# Nanobody edits against a Methylocystaceae DUF2188 domain-containing protein

The target is a DUF2188 domain-containing protein from Methylocystaceae.

Target sequence: MATETIHIFQAWSAGKGNRLRAEAPIRFKSAAEAKGRAERGAEKFAGVVAISQVVDVDTGEVDENATVLFRAGRTPAEFGE

Starting nanobody, numbered sequentially along the chain: QVQLQESGGGLVQAGGSLRVSCAASGRTSSIKTTAWFRQAPGKEREFLAAMNVRGNTKYGDSVRGRFTISRDYAKNSVDLQLDGLRPEDTAVYYCAALELPLLYKFAEIYAYWGQGTQVTVSS

Predicted structure:
């Protein structure tokens, strides 16, 4: 069992119509870097999220405890937010 | 970019079964995890199952043993078999995709989502 803490930034841009276009996810070395990227991206993108979580890198299993570091704007999972 | 389309929803009697399918189009090689969620009116979106490109799976606690996620290579889809359906399973069923092979249960990280397919279970 090989575990890591992974810090991820995901963003969406406005596409044609009401659709969101996903950007490629970005990993960061720390929670602070991922959070800062999402905070700066909140003006630039239609929606952003930063998440930190412990994962098993061999299987992709994710620990039950996860942290949403920052979330803003429109994401496809949360209409009207 | 990736587009997801669900199919297979409908009306079914309690105790019955349905299979819902998630077909992807566009840049599908970027998809590393596909997941199923559902949302009933007035409720939060609920994680059901996920499968990554390595074949590892994760199930939500409320559906363990009743729902099965699988890859259908003939249809090039990721399917969710819904068995033992109850009226409480009535919801819109959504597929979602992620460009990382992580079996996340958090809807917020999933980059792509389908429009959803309605499943209605009558008593």
């Amino acid at each position: 069992m090989a575990t890591e803490t992974i810090h991820i930034f995901q963003a969406w841009s406005a596409g044609k119509g009401n659709r969101l276009r996903a950007e490629a996810p970005i990993r960061f070395k720390s929670a602070a870097e991922a959070k800062g990227r999402a905070e700066r991206g909140a003006e630039k993108f239609a929606g952003v999220v930063a998440i930190s979580q412990v994962v098993d890198v061999d299987t992709g299993e994710v620990d039950e405890n996860a942290t949403v570091l920052f979330r803003a704007g429109r994401t496809p999972a949360e209409f009207g937010e | 970019q990736v587009q997801l389309q669900e199919s297979g929803g409908g009306l079914v009697q309690a105790g019955g079964s349905l299979r819902v399918s998630c077909a992807a189009s566009g840049r599908t090689s970027s998809i590393k995890t596909t997941a199923w969620f559902r949302q009933a009116p007035g409720k939060e979106r609920e994680f059901l199952a996920a499968m990554n490109v390595r074949g590892n799976t994760k199930y939500g606690d409320s559906v363990r043993g009743r729902f099965t996620i699988s890859r259908d290579y003939a249809k090039n889809s990721v399917d969710l078999q819904l068995d033992g359906l109850r009226p409480e399973d009535t919801a819109v069923y959504y597929c979602a995709a992620l460009e990382l092979p992580l079996l996340y249960k958090f809807a917020e990280i999933y980059a792509y989502w389908g429009q959803g397919t309605q499943v209605t279970v009558s008593s």

All structures and binding changes here are computer predictions, and none has been measured.

Trial 1. The edit is K105->S in the binder's CDR3, where the lysine forms a salt bridge with target E64. Swapping in serine is predicted to make the nanobody a stronger binder. S105 has no steady contact, but binder L102 now reaches target V62, and binder I109 meets target Q10 and F79. The smaller side chain may let the loop settle into packing that is worth more than the salt bridge. The edit is kept.

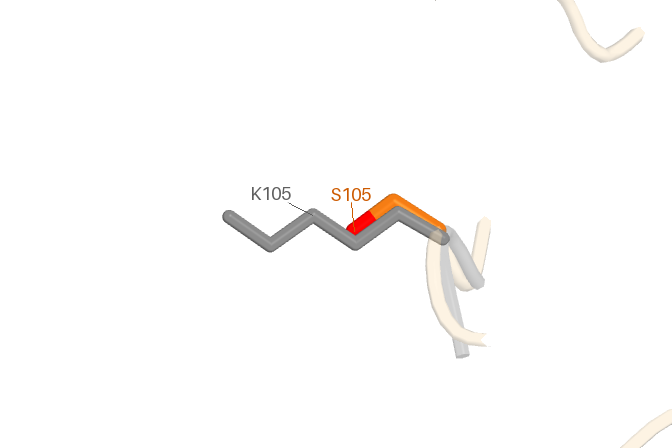
K105->S with the old binder laid onto the new pose, the old side chain gray and the new one orange; target residues, blue in close-ups, are too distant to appear here. Here and below, any dashes link polar atoms that lie close in one sampled model; the text follows the consensus of the predictions, so the two can differ.

Trial 2. The edit is L103->Y in CDR3. The leucine rests against target G60, and their backbones share a hydrogen bond. Owing to this edit, the modelled complex weakens relative to the best design so far. Y103 still touches G60, but it hydrogen-bonds to the backbone of target T59 instead, and binder Y104 loses target V62. The ring probably shifts CDR3 out of its close fit with this target loop. L103 stays.

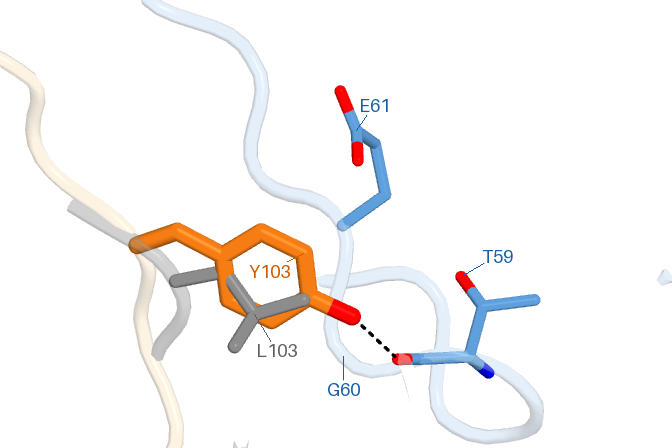
L103->Y beside target T59, G60 and E61.

Trial 3. The edit is L100->E in CDR3, replacing a leucine that lies against target I8 and P25. It is expected to lower affinity sharply. The variant cannot be placed on the target with confidence, so its contacts are unknown. I8 and P25 form a nonpolar patch, where a carboxylate would likely give up its water and find no charged partner in return. L100 stays.

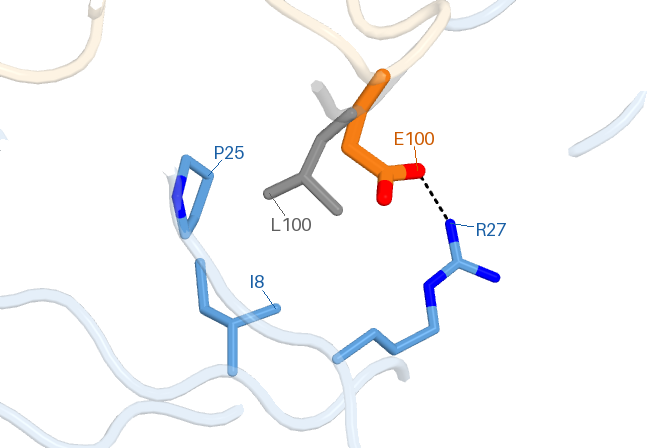
L100->E with target I8, P25 and R27.

Trial 4. Two CDR3 edits come together, L98->T and F106->R. The leucine touches target P25, and the phenylalanine sits against the helical target residues E78 and F79. Following these edits, the complex shows severely impaired predicted binding. No reliable pose emerges. Both edits replace a hydrophobic contact residue with a polar one, and this trial alone cannot say which does the damage. The pair is dropped.

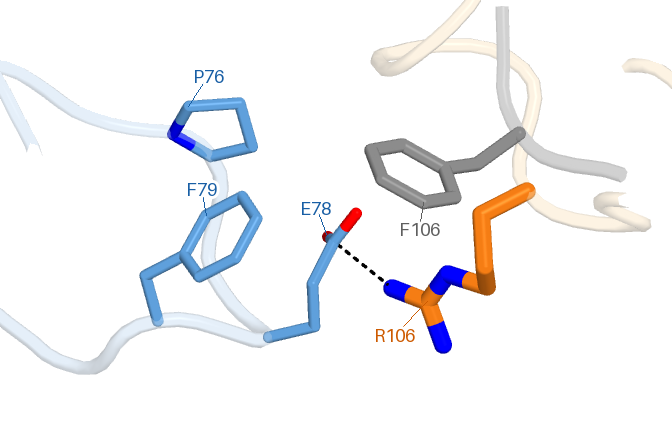
F106->R with target P76, E78 and F79.

Trial 5. The edit is L103->M, again at the binder leucine that touches target G60 and pairs with its backbone. If it is applied, binding is predicted to go down. Methionine keeps the backbone hydrogen bond, but its side chain moves over to target E61, and binder L100 loses target I8. The hydrogen bond alone thus seems insufficient, and leucine's compact shape may help seat the surrounding loop. L103 stays.

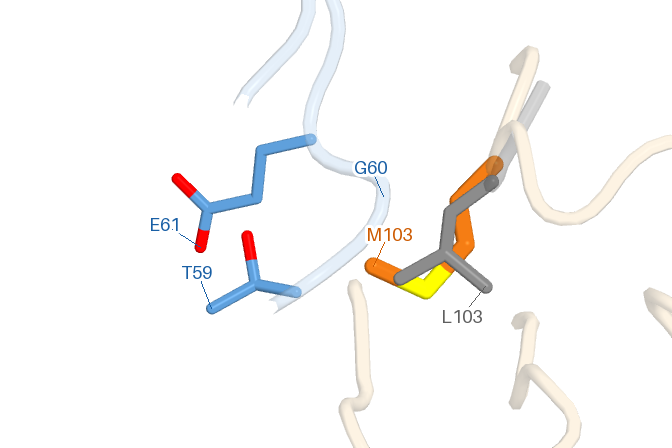
L103->M beside target T59, G60 and E61.

Trial 6. The edit is F106->G, which removes the binder ring lying against target E78 and F79. Modelling suggests far poorer binding to the target. The complex has no dependable pose. Glycine leaves nothing to cover the target helix and makes the CDR3 backbone more flexible, and either could explain the loss. The edit is dropped.

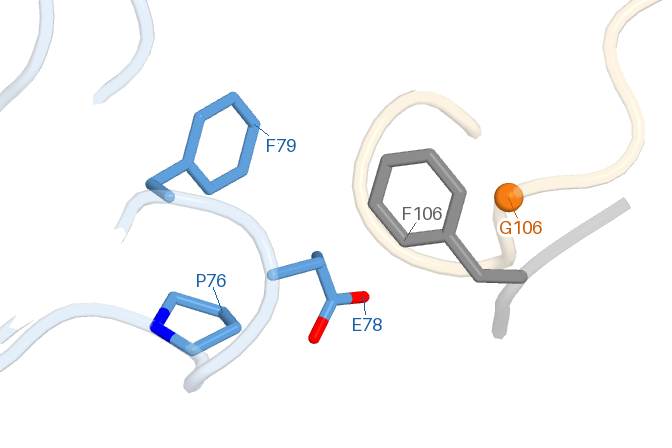
F106->G with target P76, E78 and F79.

Trial 7. The edit is F106->H, at the same contact with target E78 and F79. Swapping in histidine is predicted to leave the nanobody about as good a binder as the best design so far. H106 keeps E78 but not F79. Binder L102 gains target G60, while binder I109 and A111 lose target Q10 and A22, respectively. The position appears to need some bulk but to tolerate polarity, plausibly because it faces a glutamate. With no clear gain, the edit is not kept.

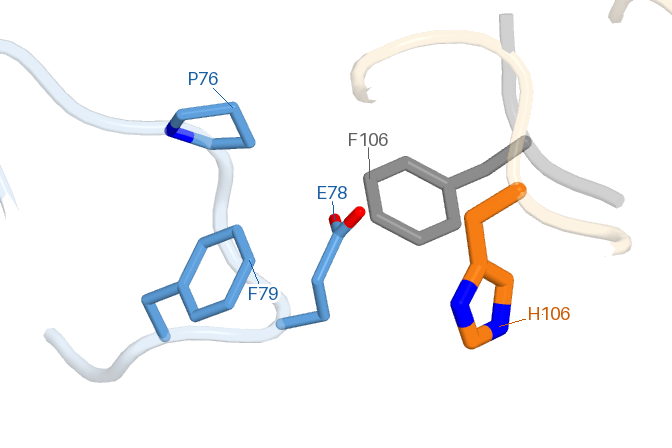
F106->H with target P76, E78 and F79.

Trial 8. The edits are E99->P and F106->R in CDR3. The glutamate touches target P25, and the phenylalanine touches target E78 and F79. Owing to the pair, the modelled complex strengthens. P99 lies against target A24 and P25, and R106 forms salt bridges with target E64 and E78. Binder K58 and Y104 also engage E64, although some packing on target I8, Q10 and A22 is lost. Arginine suits these acidic neighbors, and proline may stiffen the loop while removing a negative charge, but neither edit is tested alone. Since R106 is tolerated here, L98->T becomes the likelier cause of the loss in trial 4. Both edits are kept.

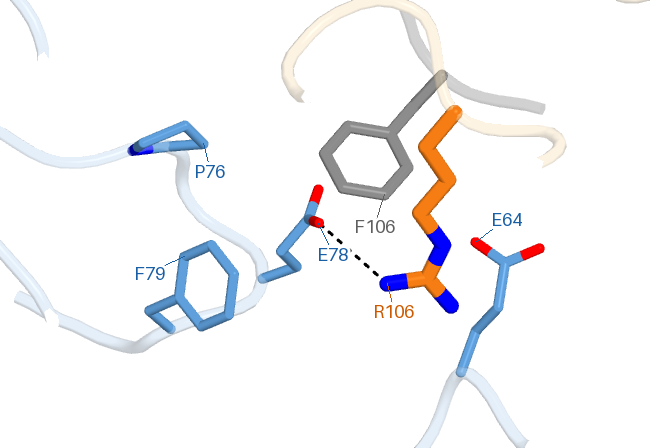
F106->R with target E64, P76, E78 and F79.

Trial 9. The edits are L102->I and S105->N in CDR3. The leucine contacts target V55, G60 and V62, and the serine by now hydrogen-bonds to target E64. Together they are expected to lower affinity greatly. I102 keeps both valines and trades G60 for target I6, while N105 has no steady partner. Binder K58 switches from target E64 to E61, and binder Y104 loses target Q53 and E64. The loosening around E64 may contribute, though this trial does not separate the edits. Neither is kept.

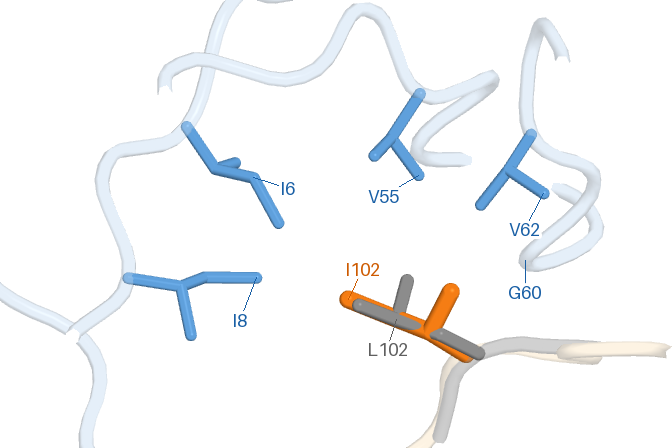
L102->I among target I6, I8, V55, G60 and V62.

Trial 10. The edit is L102->I alone, at the binder leucine touching target V55, G60 and V62. Following it, the complex shows strongly impaired predicted binding. I102 again meets target I6, V55 and V62 and leaves G60. This edit could therefore account for trial 9 without S105->N. The site may be sensitive to side-chain shape, but so small a change in contacts does not explain so large a loss. L102 stays.

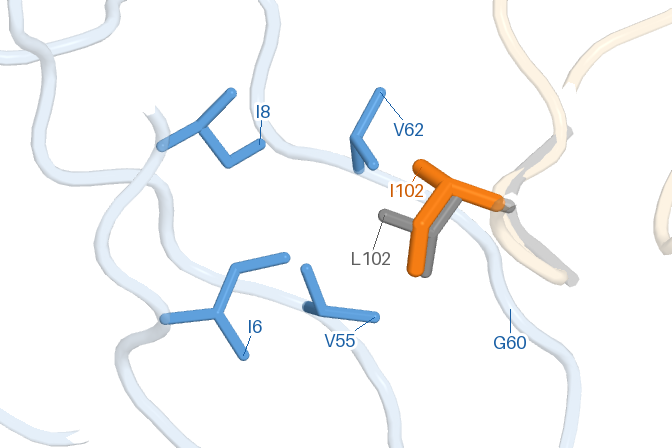
L102->I alone, with target I6, I8, V55, G60 and V62.

Trial 11. The edits are R54->G in CDR2 and L102->V in CDR3. The arginine hydrogen-bonds to the backbone of target D58, and the leucine touches target V55, G60 and V62. If both are applied, predicted binding stays roughly flat. G54 makes no lasting contact, but binder N56 gains a hydrogen bond to the backbone of target T59. V102 holds both valines, and binder R106 loses its salt bridge with target E78. Valine is beta-branched like isoleucine and also leaves G60, so neither feature alone seems to explain trial 10, although the two edits here could be offsetting each other. Neither is kept.

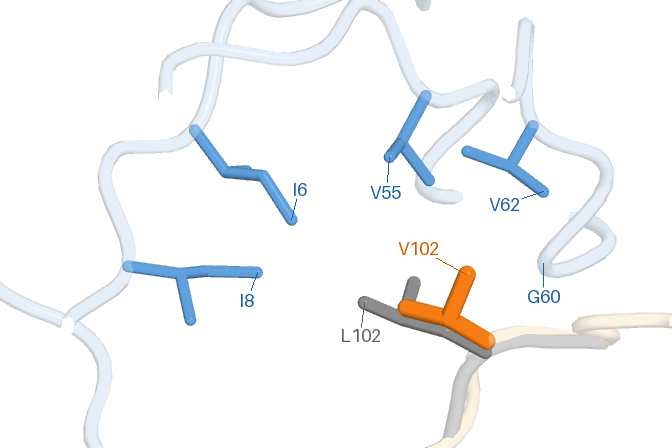
L102->V with target I6, I8, V55, G60 and V62.

Trial 12. The edits are P101->V and L103->D in CDR3. The proline only grazes target G60, while the leucine rests on it and bonds to its backbone. Modelling the pair suggests much poorer binding. No trustworthy placement of the binder results. Aspartate would bring negative charge near target E61, and losing proline could loosen the loop, so either edit may be responsible. Both are dropped.

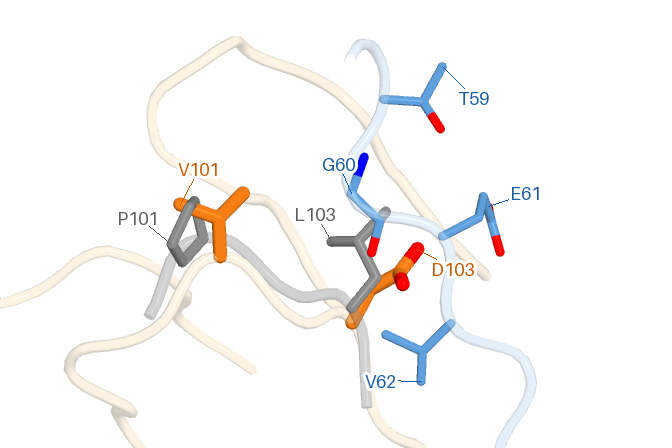
P101->V and L103->D, with the variant laid onto the earlier design's pose beside target T59, G60, E61 and V62.

Trial 13. The edits are L103->W and S105->D in CDR3, where the leucine contacts target G60 and the serine hydrogen-bonds to target E64. Swapping in both is predicted to leave a far weaker binder. W103 keeps the backbone bond to G60 but leans on target E61, as methionine did. D105 finds no stable partner, and binder K58, Y104 and R106 all lose E64. Repulsion between D105 and E64 is a plausible cause, as is the bulk of tryptophan. Neither edit is kept.

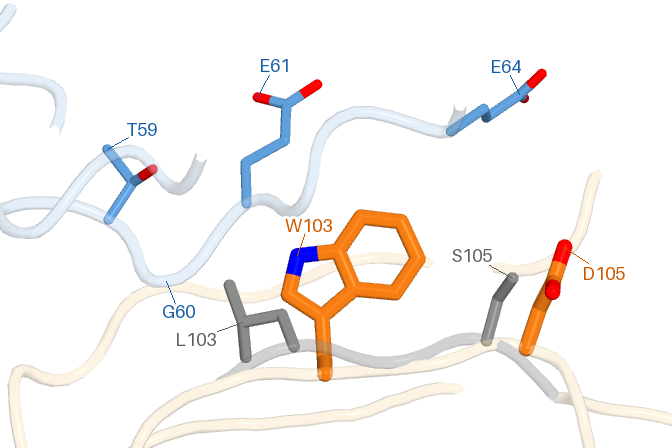
L103->W and S105->D with target T59, G60, E61 and E64.

Trial 14. The edits are L102->S and R106->Y in CDR3. The leucine covers target V55, G60 and V62, and the arginine forms salt bridges with target E64 and E78. Owing to these edits, the modelled complex weakens greatly. S102 only brushes the hydrophobic patch, and Y106 lies against target F79 with no salt bridges. Binder Y104 and S105 also lose contacts with E64. Reduced nonpolar packing and lost charge pairing may both contribute. The pair is dropped.

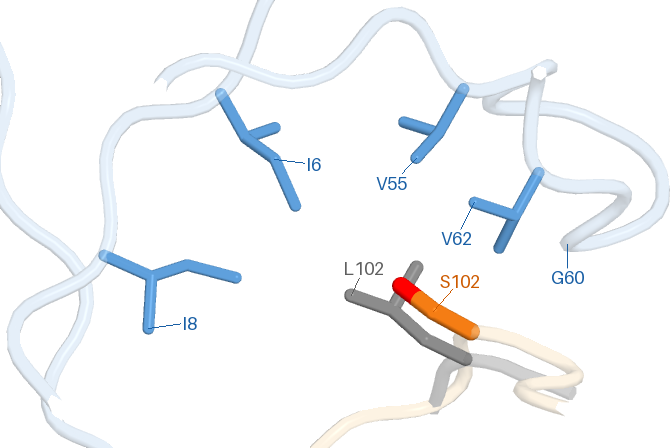
L102->S with target I6, I8, V55, G60 and V62.

Trial 15. The edit is I109->M in CDR3, where the isoleucine now makes only glancing contact with target Q10, A22, P25 and E78. It is expected to raise affinity for the target. M109 fits against target Q10 and F79, though binder L98 loses target P25 and binder L102 loses target G60. The longer, flexible side chain probably fills space between the target's strand and helix that isoleucine reaches poorly. The edit is kept.

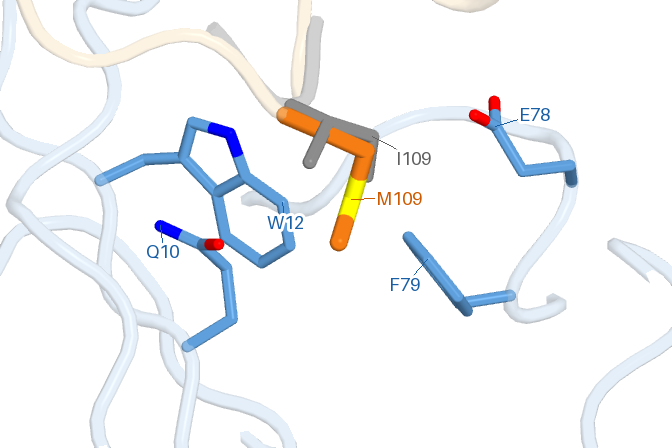
I109->M with target Q10, W12, E78 and F79.

Trial 16. The edits are N52->R in CDR2 and Y104->R in CDR3. The asparagine hydrogen-bonds to the backbone of target T59. The tyrosine hydrogen-bonds to target Q53 and lies against Q53, V62 and E64. Following these edits, the complex shows improved predicted binding. R52 bonds to the backbones of target D58 and T59 and rests along T59 and G60, while R104 keeps only the hydrogen bond to Q53. Binder L100 regains target I8, but binder P99 loses target A24 and binder S105 loses target E64. The longer reach of R52 and the added positive charge near acidic residues may both help, though neither edit is isolated. Both are kept.

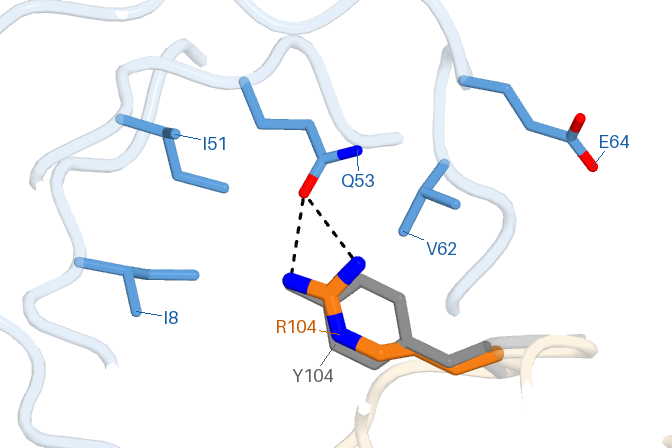
Y104->R with target I8, I51, Q53, V62 and E64.

The best design overall carries N52->R, E99->P, Y104->R, K105->S, F106->R and I109->M. It is predicted to bind far better than the starting nanobody, and its interface is modelled with confidence.

Final sequence: QVQLQESGGGLVQAGGSLRVSCAASGRTSSIKTTAWFRQAPGKEREFLAAMRVRGNTKYGDSVRGRFTISRDYAKNSVDLQLDGLRPEDTAVYYCAALPLPLLRSRAEMYAYWGQGTQVTVSS

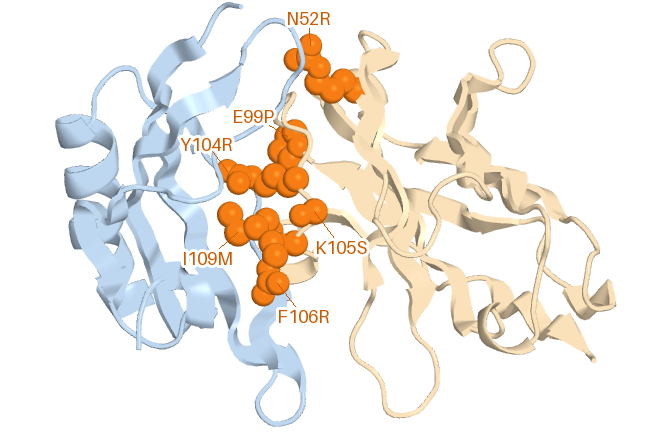
The whole final complex, with the target pale blue, the binder pale orange and the side chains that differ from the start as orange spheres.

The predictions favor a binder whose CDR3 covers the target's nonpolar patches. Binder L98, P99 and L100 gather on target P25, with L100 also reaching I8. Binder L102 sits on target I6, V55 and V62, and methionine at 109 reaches target F79. At 103, leucine is preferred to every replacement tried, and it combines side-chain contact with a backbone hydrogen bond to target G60.

Around this core, the predictions favor positive side chains that can reach the target's acidic and polar groups. Binder R106 pairs with target E78, K58 with E64 and R104 with Q53, while R52 holds the backbone of D58 and T59. The arginines each arrive alongside another edit, so their separate worth is uncertain. Positive charge does not help everywhere, since serine is favored over lysine at 105.

The single edits to avoid are glutamate at binder position 100, isoleucine at 102, tyrosine or methionine at 103, and glycine at 106. Threonine at 98, serine at 102, tryptophan at 103 and aspartate at 103 or 105 are also suspect, although each appears only in a pair of edits predicted to weaken binding.